# Point mutations in a minibinder against a Flavobacteriales Rieske domain-containing protein

The surface that the binder covers on this Rieske domain-containing protein is an extended strand, rich in basic and aromatic side chains, together with the nearby N-terminal segment and a few residues toward the C-terminus. The binder has 94 residues and lays its third strand alongside the target strand, with its third helix resting next to the pair. All structures and outcomes described here are in silico predictions, not measurements of binding.

Target sequence: MFLHNFQLFNGSIKKRGSLFTRKIKWYRIGAKSDLLVEIPPNKPKAYSIAGKNIILCKTEDGELTALIDKCPHQGKRLSDGWCEENKVVCPYHRYSFDLKTGLGSGTGIDVFPLSEREDGLYVGINRWVWF

Starting binder sequence: NLEQKMEELMERLRQEFEEFVSENTKIEVYYEEGVLFVALLLNSPDNDGKILSSDEYLFAIPEEEVEKFKVEELVKEMVELVEEAIEEHEREQQ

The predicted pose of the binder on its target:
Amino acid sequence: MFLHNFQLFNGSIKKRGSLFTRKIKWYRIGAKSDLLVEIPPNKPKAYSIAGKNIILCKTEDGELTALIDKCPHQGKRLSDGWCEENKVVCPYHRYSFDLKTGLGSGTGIDVFPLSEREDGLYVGINRWVWF
Amino acid sequence: NLEQKMEELMERLRQEFEEFVSENTKIEVYYEEGVLFVALLLNSPDNDGKILSSDEYLFAIPEEEVEKFKVEELVKEMVELVEEAIEEHEREQQ
Repeated sequence: MFLHNFQLFNGSIKKRGSLFTRKIKWYRIGAKSDLLVEIPPNKPKAYSIAGKNIILCKTEDGELTALIDKCPHQGKRLSDGWCEENKVVCPYHRYSFDLKTGLGSGTGIDVFPLSEREDGLYVGINRWVWF
Repeated sequence: NLEQKMEELMERLRQEFEEFVSENTKIEVYYEEGVLFVALLLNSPDNDGKILSSDEYLFAIPEEEVEKFKVEELVKEMVELVEEAIEEHEREQQ
């Protein structure tokens, strides 16, 4: 499997000399088939990966998405909420965020890329590049 | 001209990168929408050879920069960055 696409990626790009550089660290979460069984269609599931709390959520068509487990309104855990209409909903103020874009309720939350490989599903975390 | 320069740069980078490829190191050079990309994937296996994590580096040279600099200068910069990324990755494995 080769790397594809210089997708929209604005916060972690650095310039050194003539070159622009981005780094993503990929962490294996588990077998996709296991994760699809573990994650109910209406409930975000929390994971702690690389010191970050993230949620995995299932879209209405059964695909997995990864988002930060933190509502921007007072930092409550989105894992305490639910999923509906392709959004995760925070139970404390009912703010909601699109599962694919992270946008909603007049703001946005971090969304993390997922990559399926032969040996499992990986979540990508942007990292600063120190050169 | 720029097209010839771009082709020369990509060929030179592929030649330089042949020695870096291994079981746990993949590298690809490609051009897309006015930008030359080098994608570097560095796997982190456990003691049993299972991959737990990977570092992915994407290096980009817009064609405007390719136009400004000599191919040799760009090759040197890119190789240095790739070597630094590999060294950083190796340090993190310890």

In the starting model, binder Leu52, Ser54, Glu56, Leu58 and Ala60 pair through their backbones with target Arg28, Trp26, Ile24, Arg22 and Phe20, respectively. Each variant is made from, and compared with, the current lead, which at first is the starting design. All mutations are in the binder.

Variant 1. Glu56Lys is expected to be a much weaker binder and is not kept. Glu56, in the middle of the third strand, pairs with the backbone of target Ile24, packs against target Leu3 and hydrogen-bonds to target Trp26. With lysine, the model cannot place the binder reliably. A carboxylate can accept a hydrogen bond from the tryptophan ring, whereas lysine cannot, and the added positive charge may also suit this basic surface poorly.

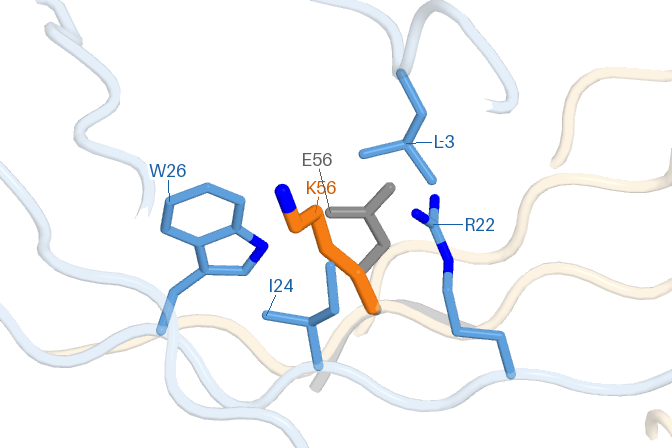
Glu56Lys overlaid on the earlier pose near target Leu3, Arg22, Ile24 and Trp26, with the old side chain in gray, the new one in orange and target residues in blue. The close-ups each come from a single predicted structure, whose polar contacts are dashed; the text follows the consensus of the predictions, so the two can differ.

Variant 2. Leu58Pro scores below the current lead, which stays in place. Leu58 packs against target Arg22 and pairs with its backbone, but proline only grazes that residue. The binder shifts, losing the hydrogen bonds from its Ile51 to target Tyr122 and from its Tyr57 to target Lys23, as well as the packing of its Phe59 on target Thr21. Proline has no amide hydrogen and fits poorly in a sheet, which probably explains the disruption.

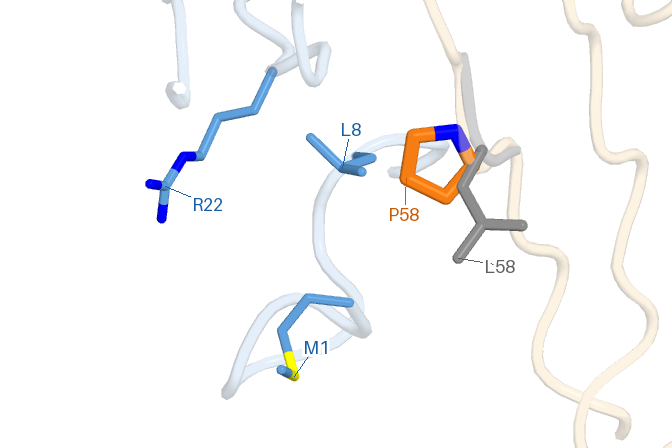
Leu58Pro with target Met1, Leu8 and Arg22, the old binder overlaid on the new pose.

Variant 3. With Ala39Asn the modelled interface improves, and this variant becomes the current lead. Position 39 lies in the second strand, and neither alanine nor asparagine makes a consistent contact with the target. Elsewhere, binder Glu65 gains a hydrogen bond to target Ser18. The effect may be indirect, and the contacts do not establish its cause.

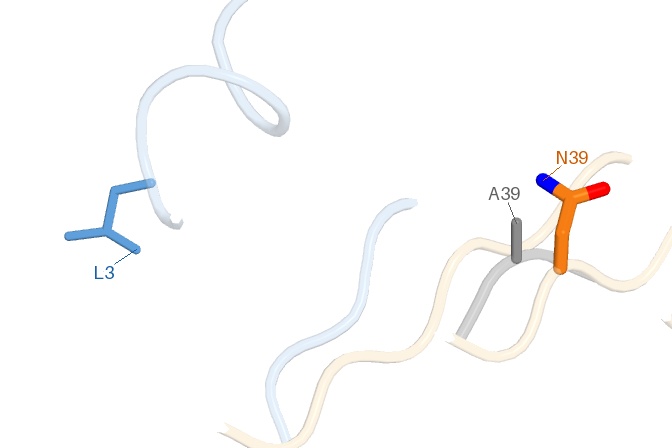
Ala39Asn, shown with target Leu3.

Variant 4. Glu56Arg scores far below the current lead and is discarded. The glutamate it replaces pairs with and packs against target Ile24 while hydrogen-bonding to target Trp26. Arginine, like lysine, leaves no dependable bound arrangement. Its guanidinium group is positive and donates hydrogen bonds, so it is unlikely to substitute for an acceptor at the tryptophan.

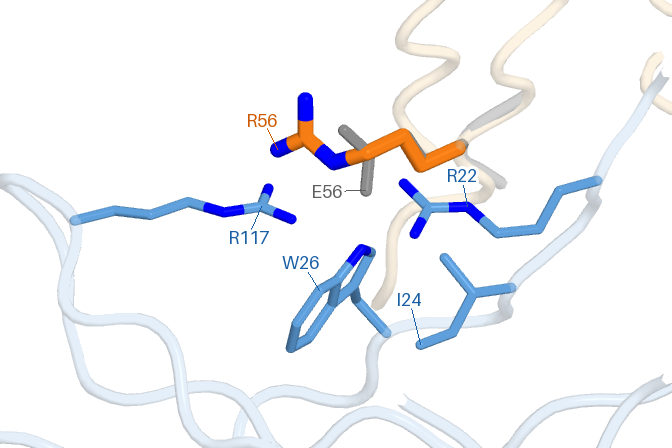
Ala39Asn-based variant Glu56Arg overlaid on the earlier pose, with target Arg22, Ile24, Trp26 and Arg117.

Variant 5. Ser54Ile/Met78Phe is expected to be a stronger binder, and both mutations are carried forward. Ile54 keeps the backbone pairing with target Trp26 and exchanges the serine's hydrogen bond to target Arg117 for packing against Arg117 and Tyr122. In the third helix, Phe78 rests on target Leu19, as methionine did. Binder Glu65 loses its contacts with target Ser18. Isoleucine favors strands and offers nonpolar surface to the tyrosine ring and the arginine's aliphatic stem, while phenylalanine may fit more snugly against the leucine. Neither mutation is tested alone, so the gain belongs to the pair.

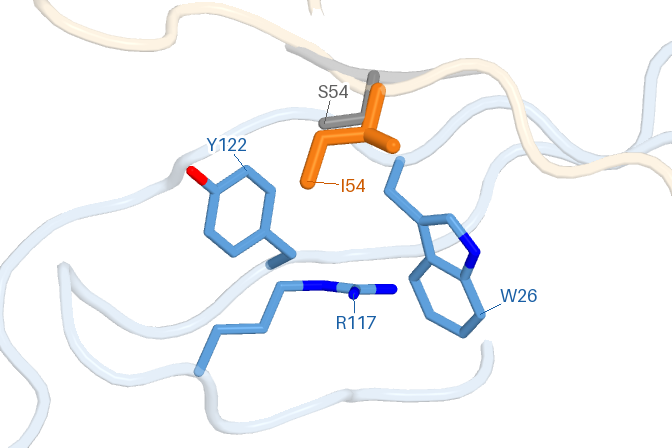
Ser54Ile, shown with target Trp26, Arg117 and Tyr122.

Variant 6. Glu33Asp scores about level with the current lead and is not adopted. Glu33 sits in a loop and only brushes target Met1 and His4, and the shorter aspartate has no regular contact with the target. The charge is preserved, and the lost contacts appear too marginal to matter.

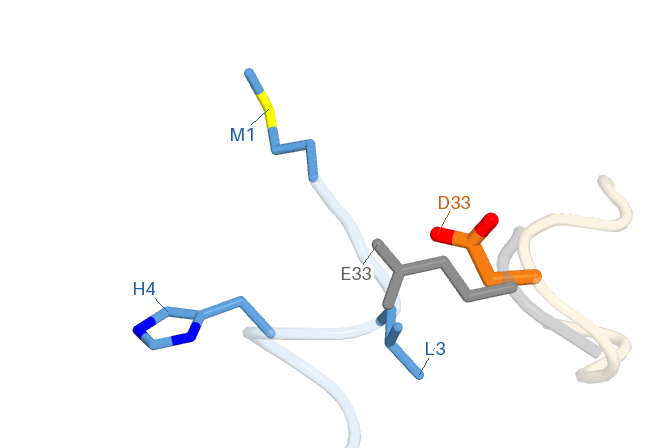
Glu33Asp, shown with target Met1, Leu3 and His4.

Variant 7. Val35Tyr leaves the modelled interface about as good as before, so the current lead stands. Val35, in the second strand, packs against target Leu3. The larger tyrosine finds no lasting contact, but binder Glu33 now packs against Leu3, which may offset the loss.

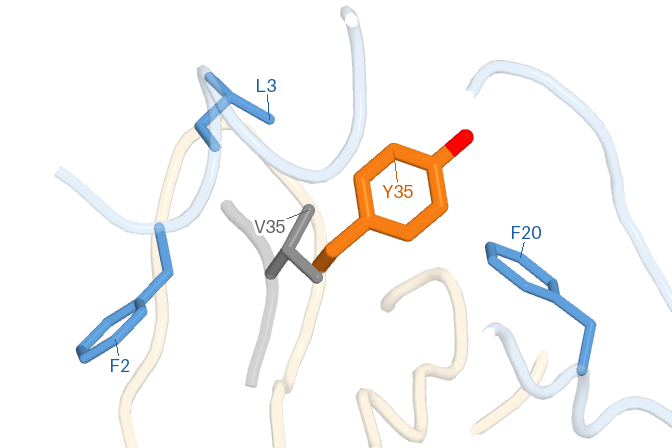
Val35Tyr, shown with target Phe2, Leu3 and Phe20.

Variant 8. With Glu33Ile/Glu56Trp the modelled interface deteriorates sharply, and neither mutation is kept. Neither the loop residue Ile33 nor the strand residue Trp56 engages the target consistently, so the backbone pairing with target Ile24 and the hydrogen bond to target Trp26 are gone. The binder moves, and its Glu88 loses a salt bridge to target Lys23. The earlier variants make position 56 the likelier cause, since a bulky indole cannot stand in for a carboxylate, but the two effects are not separated.

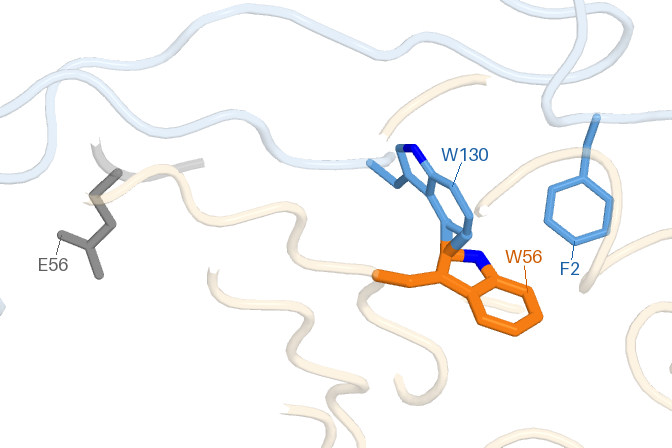
Glu56Trp with target Phe2 and Trp130, the old binder overlaid on the new pose.

Variant 9. Lys50Tyr/Leu81Val is expected to be a far weaker binder and is set aside. Lys50, in a loop, lies close to the like-charged target Arg28, while Leu81, in the third helix, packs against target Arg16, Leu19 and Phe131. The variant yields no reliable model of the complex. Valine is shorter and less favorable in a helix, so it may fail to fill the space among those residues. Tyrosine removes a possible repulsion but could bring problems of its own, and neither mutation can be singled out.

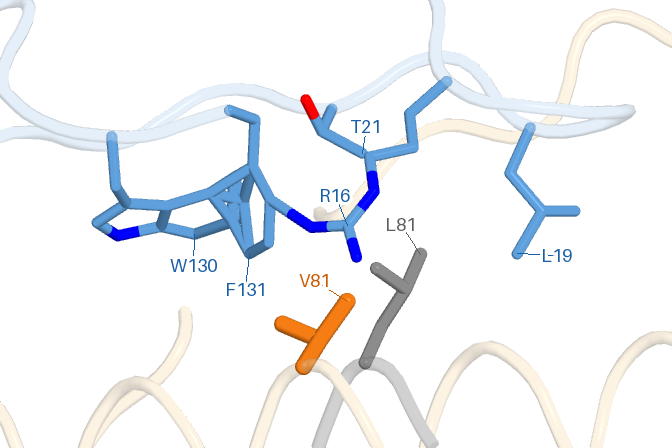
Leu81Val overlaid on the earlier pose, with target Arg16, Leu19, Thr21, Trp130 and Phe131.

Variant 10. Glu92Asp scores much the same as the current lead and is not taken forward. Glu92, near the end of the third helix, forms salt bridges with target Lys23 and Lys25, whereas aspartate only just reaches Lys23. These peripheral ion pairs seem to add little, perhaps because other acidic binder residues also meet those lysines.

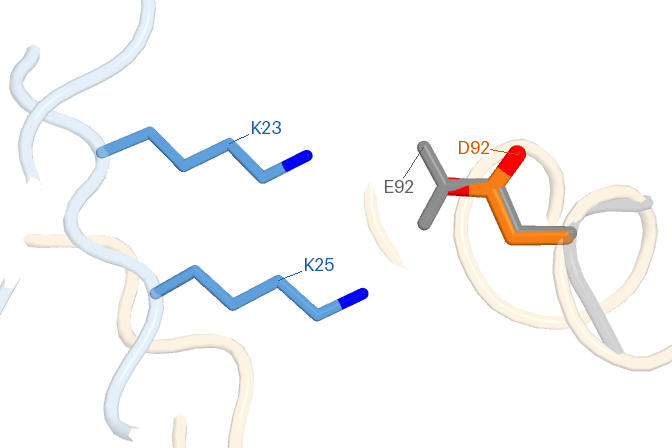
Glu92Asp, shown with target Lys23 and Lys25.

Variant 11. Leu58Glu is expected to bind about as well as the current lead, which is retained. Glutamate gives up the leucine's packing against target Phe6 but keeps the backbone pairing with target Arg22, and it adds packing and a salt bridge to that arginine. The gains and the loss may cancel. Taken with the proline variant, this suggests that the backbone matters more here than the side chain.

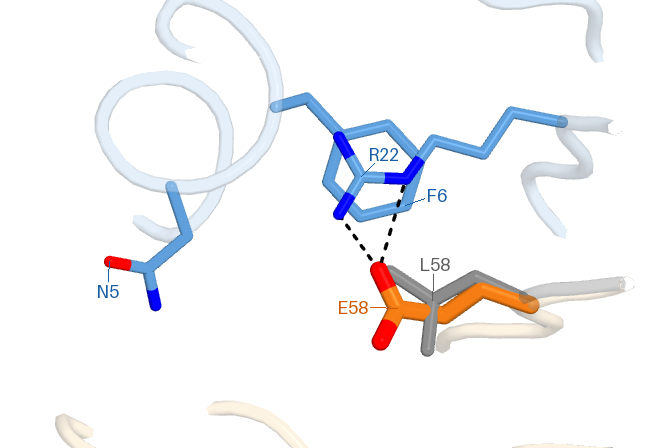
Leu58Glu, shown with target Asn5, Phe6 and Arg22.

Variant 12. Ala60Ser scores above the current lead and replaces it. At this end of the third strand, alanine pairs with the backbone of target Phe20 and packs against target Phe6. Serine keeps the pairing but not the packing, and its hydroxyl finds no new partner on the target. Serine is somewhat more at home in a strand than alanine, but the contacts themselves do not explain the gain.

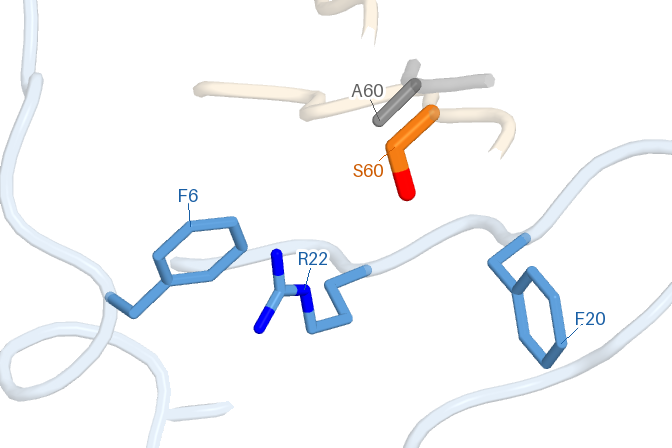
Ala60Ser, shown with target Phe6, Phe20 and Arg22.

Variant 13. With Asp55Glu the modelled interface deteriorates, and the aspartate stays. Asp55, in the third strand, packs against target Lys23 and Lys25 and forms a salt bridge with Lys25. Glutamate still touches both but bridges to Lys23 instead, while binder Glu88 and Glu92 lose their salt bridges to that lysine. The longer side chain appears to compete with its neighbors, so reach probably matters as well as charge.

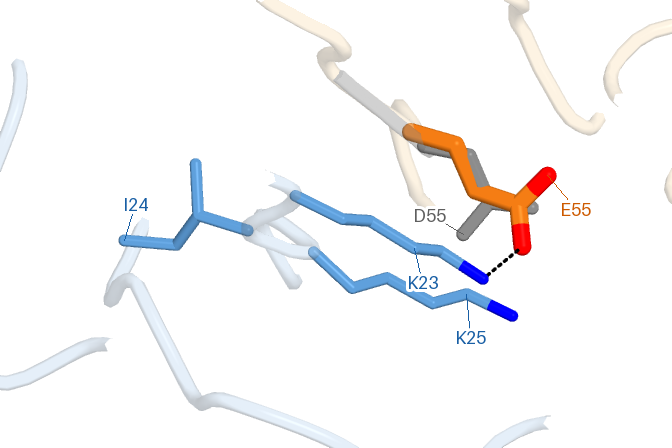
Asp55Glu, shown with target Lys23, Ile24 and Lys25.

Variant 14. Glu56Ile scores far below the current lead and is dropped. In the current lead, Glu56 hydrogen-bonds to target Trp26 and to the backbone of target Leu3, packs against Leu3 and Ile24, and pairs with the Ile24 backbone. With isoleucine, no well-defined complex emerges. Because this residue is neutral and suits strands, charge repulsion cannot account for every result here. The loss of the carboxylate and its hydrogen bonds is the likelier common cause.

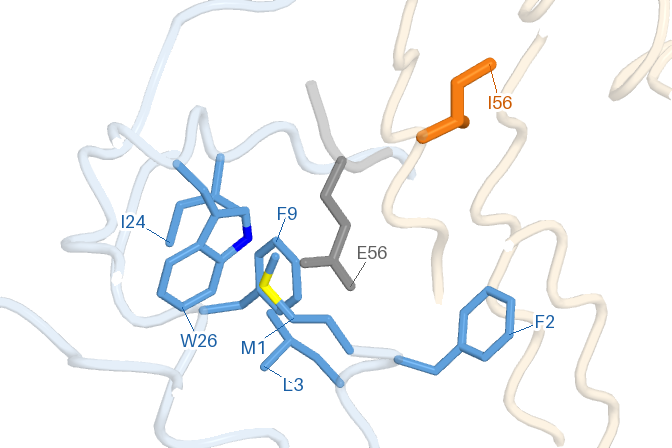
Glu56Ile overlaid on the earlier pose, with target Met1, Phe2, Leu3, Phe9, Ile24 and Trp26.

Variant 15. Asp55Ala is expected to be a much weaker binder and is not carried forward. Alanine makes only glancing contact with target Lys23, Ile24 and Lys25, and the aspartate's salt bridge to Lys25 disappears. Binder Leu81 also loses its packing against target Phe131. The penalty exceeds that of glutamate, which suggests that an acid between these lysines is important even when imperfectly placed.

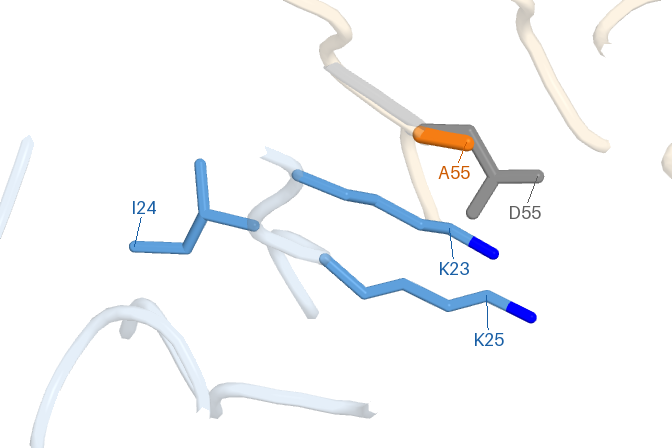
Asp55Ala, shown with target Lys23, Ile24 and Lys25.

Variant 16. Glu77Val scores on a par with the current lead and is not adopted. Glu77, in the third helix, hydrogen-bonds to the side chain and backbone of target Ser18 and packs against target Leu19, which valine merely skims. The binder shifts, and its Tyr57, Pro62 and Phe69 lose their packing against target Phe131, Phe20 and Ser18, respectively, while its Glu65 comes to rest on Ser18. The contacts do not show why these losses cost so little.

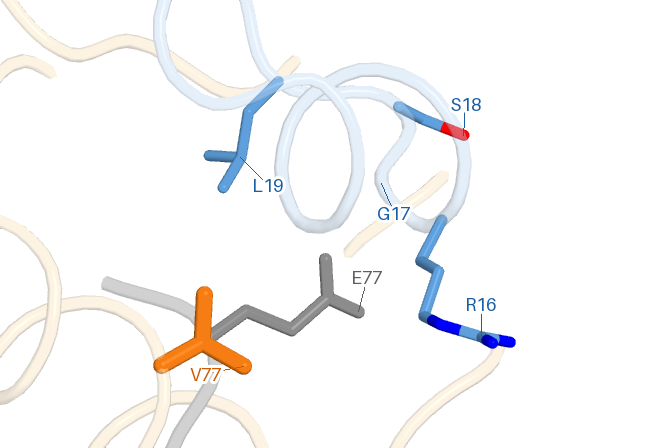
Glu77Val, shown with target Arg16, Gly17, Ser18 and Leu19.

The best design overall is variant 12, which carries Ala39Asn/Ser54Ile/Ala60Ser/Met78Phe. It scores far above the starting design, and its interface is modelled with confidence.

Final binder sequence: NLEQKMEELMERLRQEFEEFVSENTKIEVYYEEGVLFVNLLLNSPDNDGKILSIDEYLFSIPEEEVEKFKVEELVKEFVELVEEAIEEHEREQQ

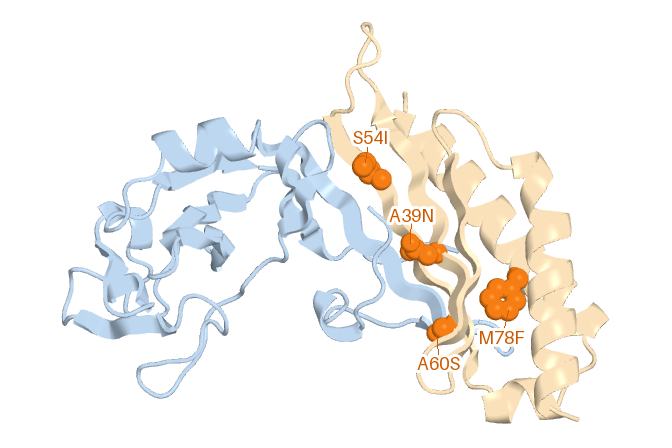
The whole final complex, with the target in pale blue, the binder in pale orange and the side chains that differ from the start as orange spheres.

For this target, the predictions favor a binder strand that pairs without interruption from target Phe20 to Arg28. The most demanding binder positions tested lie at its center. Position 56 calls for glutamate, which accepts hydrogen bonds from target Trp26 and the Leu3 backbone. Position 55 prefers aspartate, whose short acidic side chain meets target Lys25 and leaves Lys23 to the acids of the binder's helix. Position 58 takes leucine or glutamate, both of which preserve the backbone pairing.

Around this core, the predictions favor hydrophobic packing by binder Ile54 against target Arg117 and Tyr122 and by binder Phe78 against target Leu19, although these are supported only as a pair. Binder Leu81 is best kept against target Arg16, Leu19 and Phe131, with the caveat that it too is changed only in combination. Asn39 and Ser60 are favored for reasons that remain unclear, and binder positions 33, 35, 77 and 92 tolerate the single substitutions tried. The changes to avoid in the binder are basic or hydrophobic residues at position 56, a longer or missing acid at position 55, and proline within the paired strand.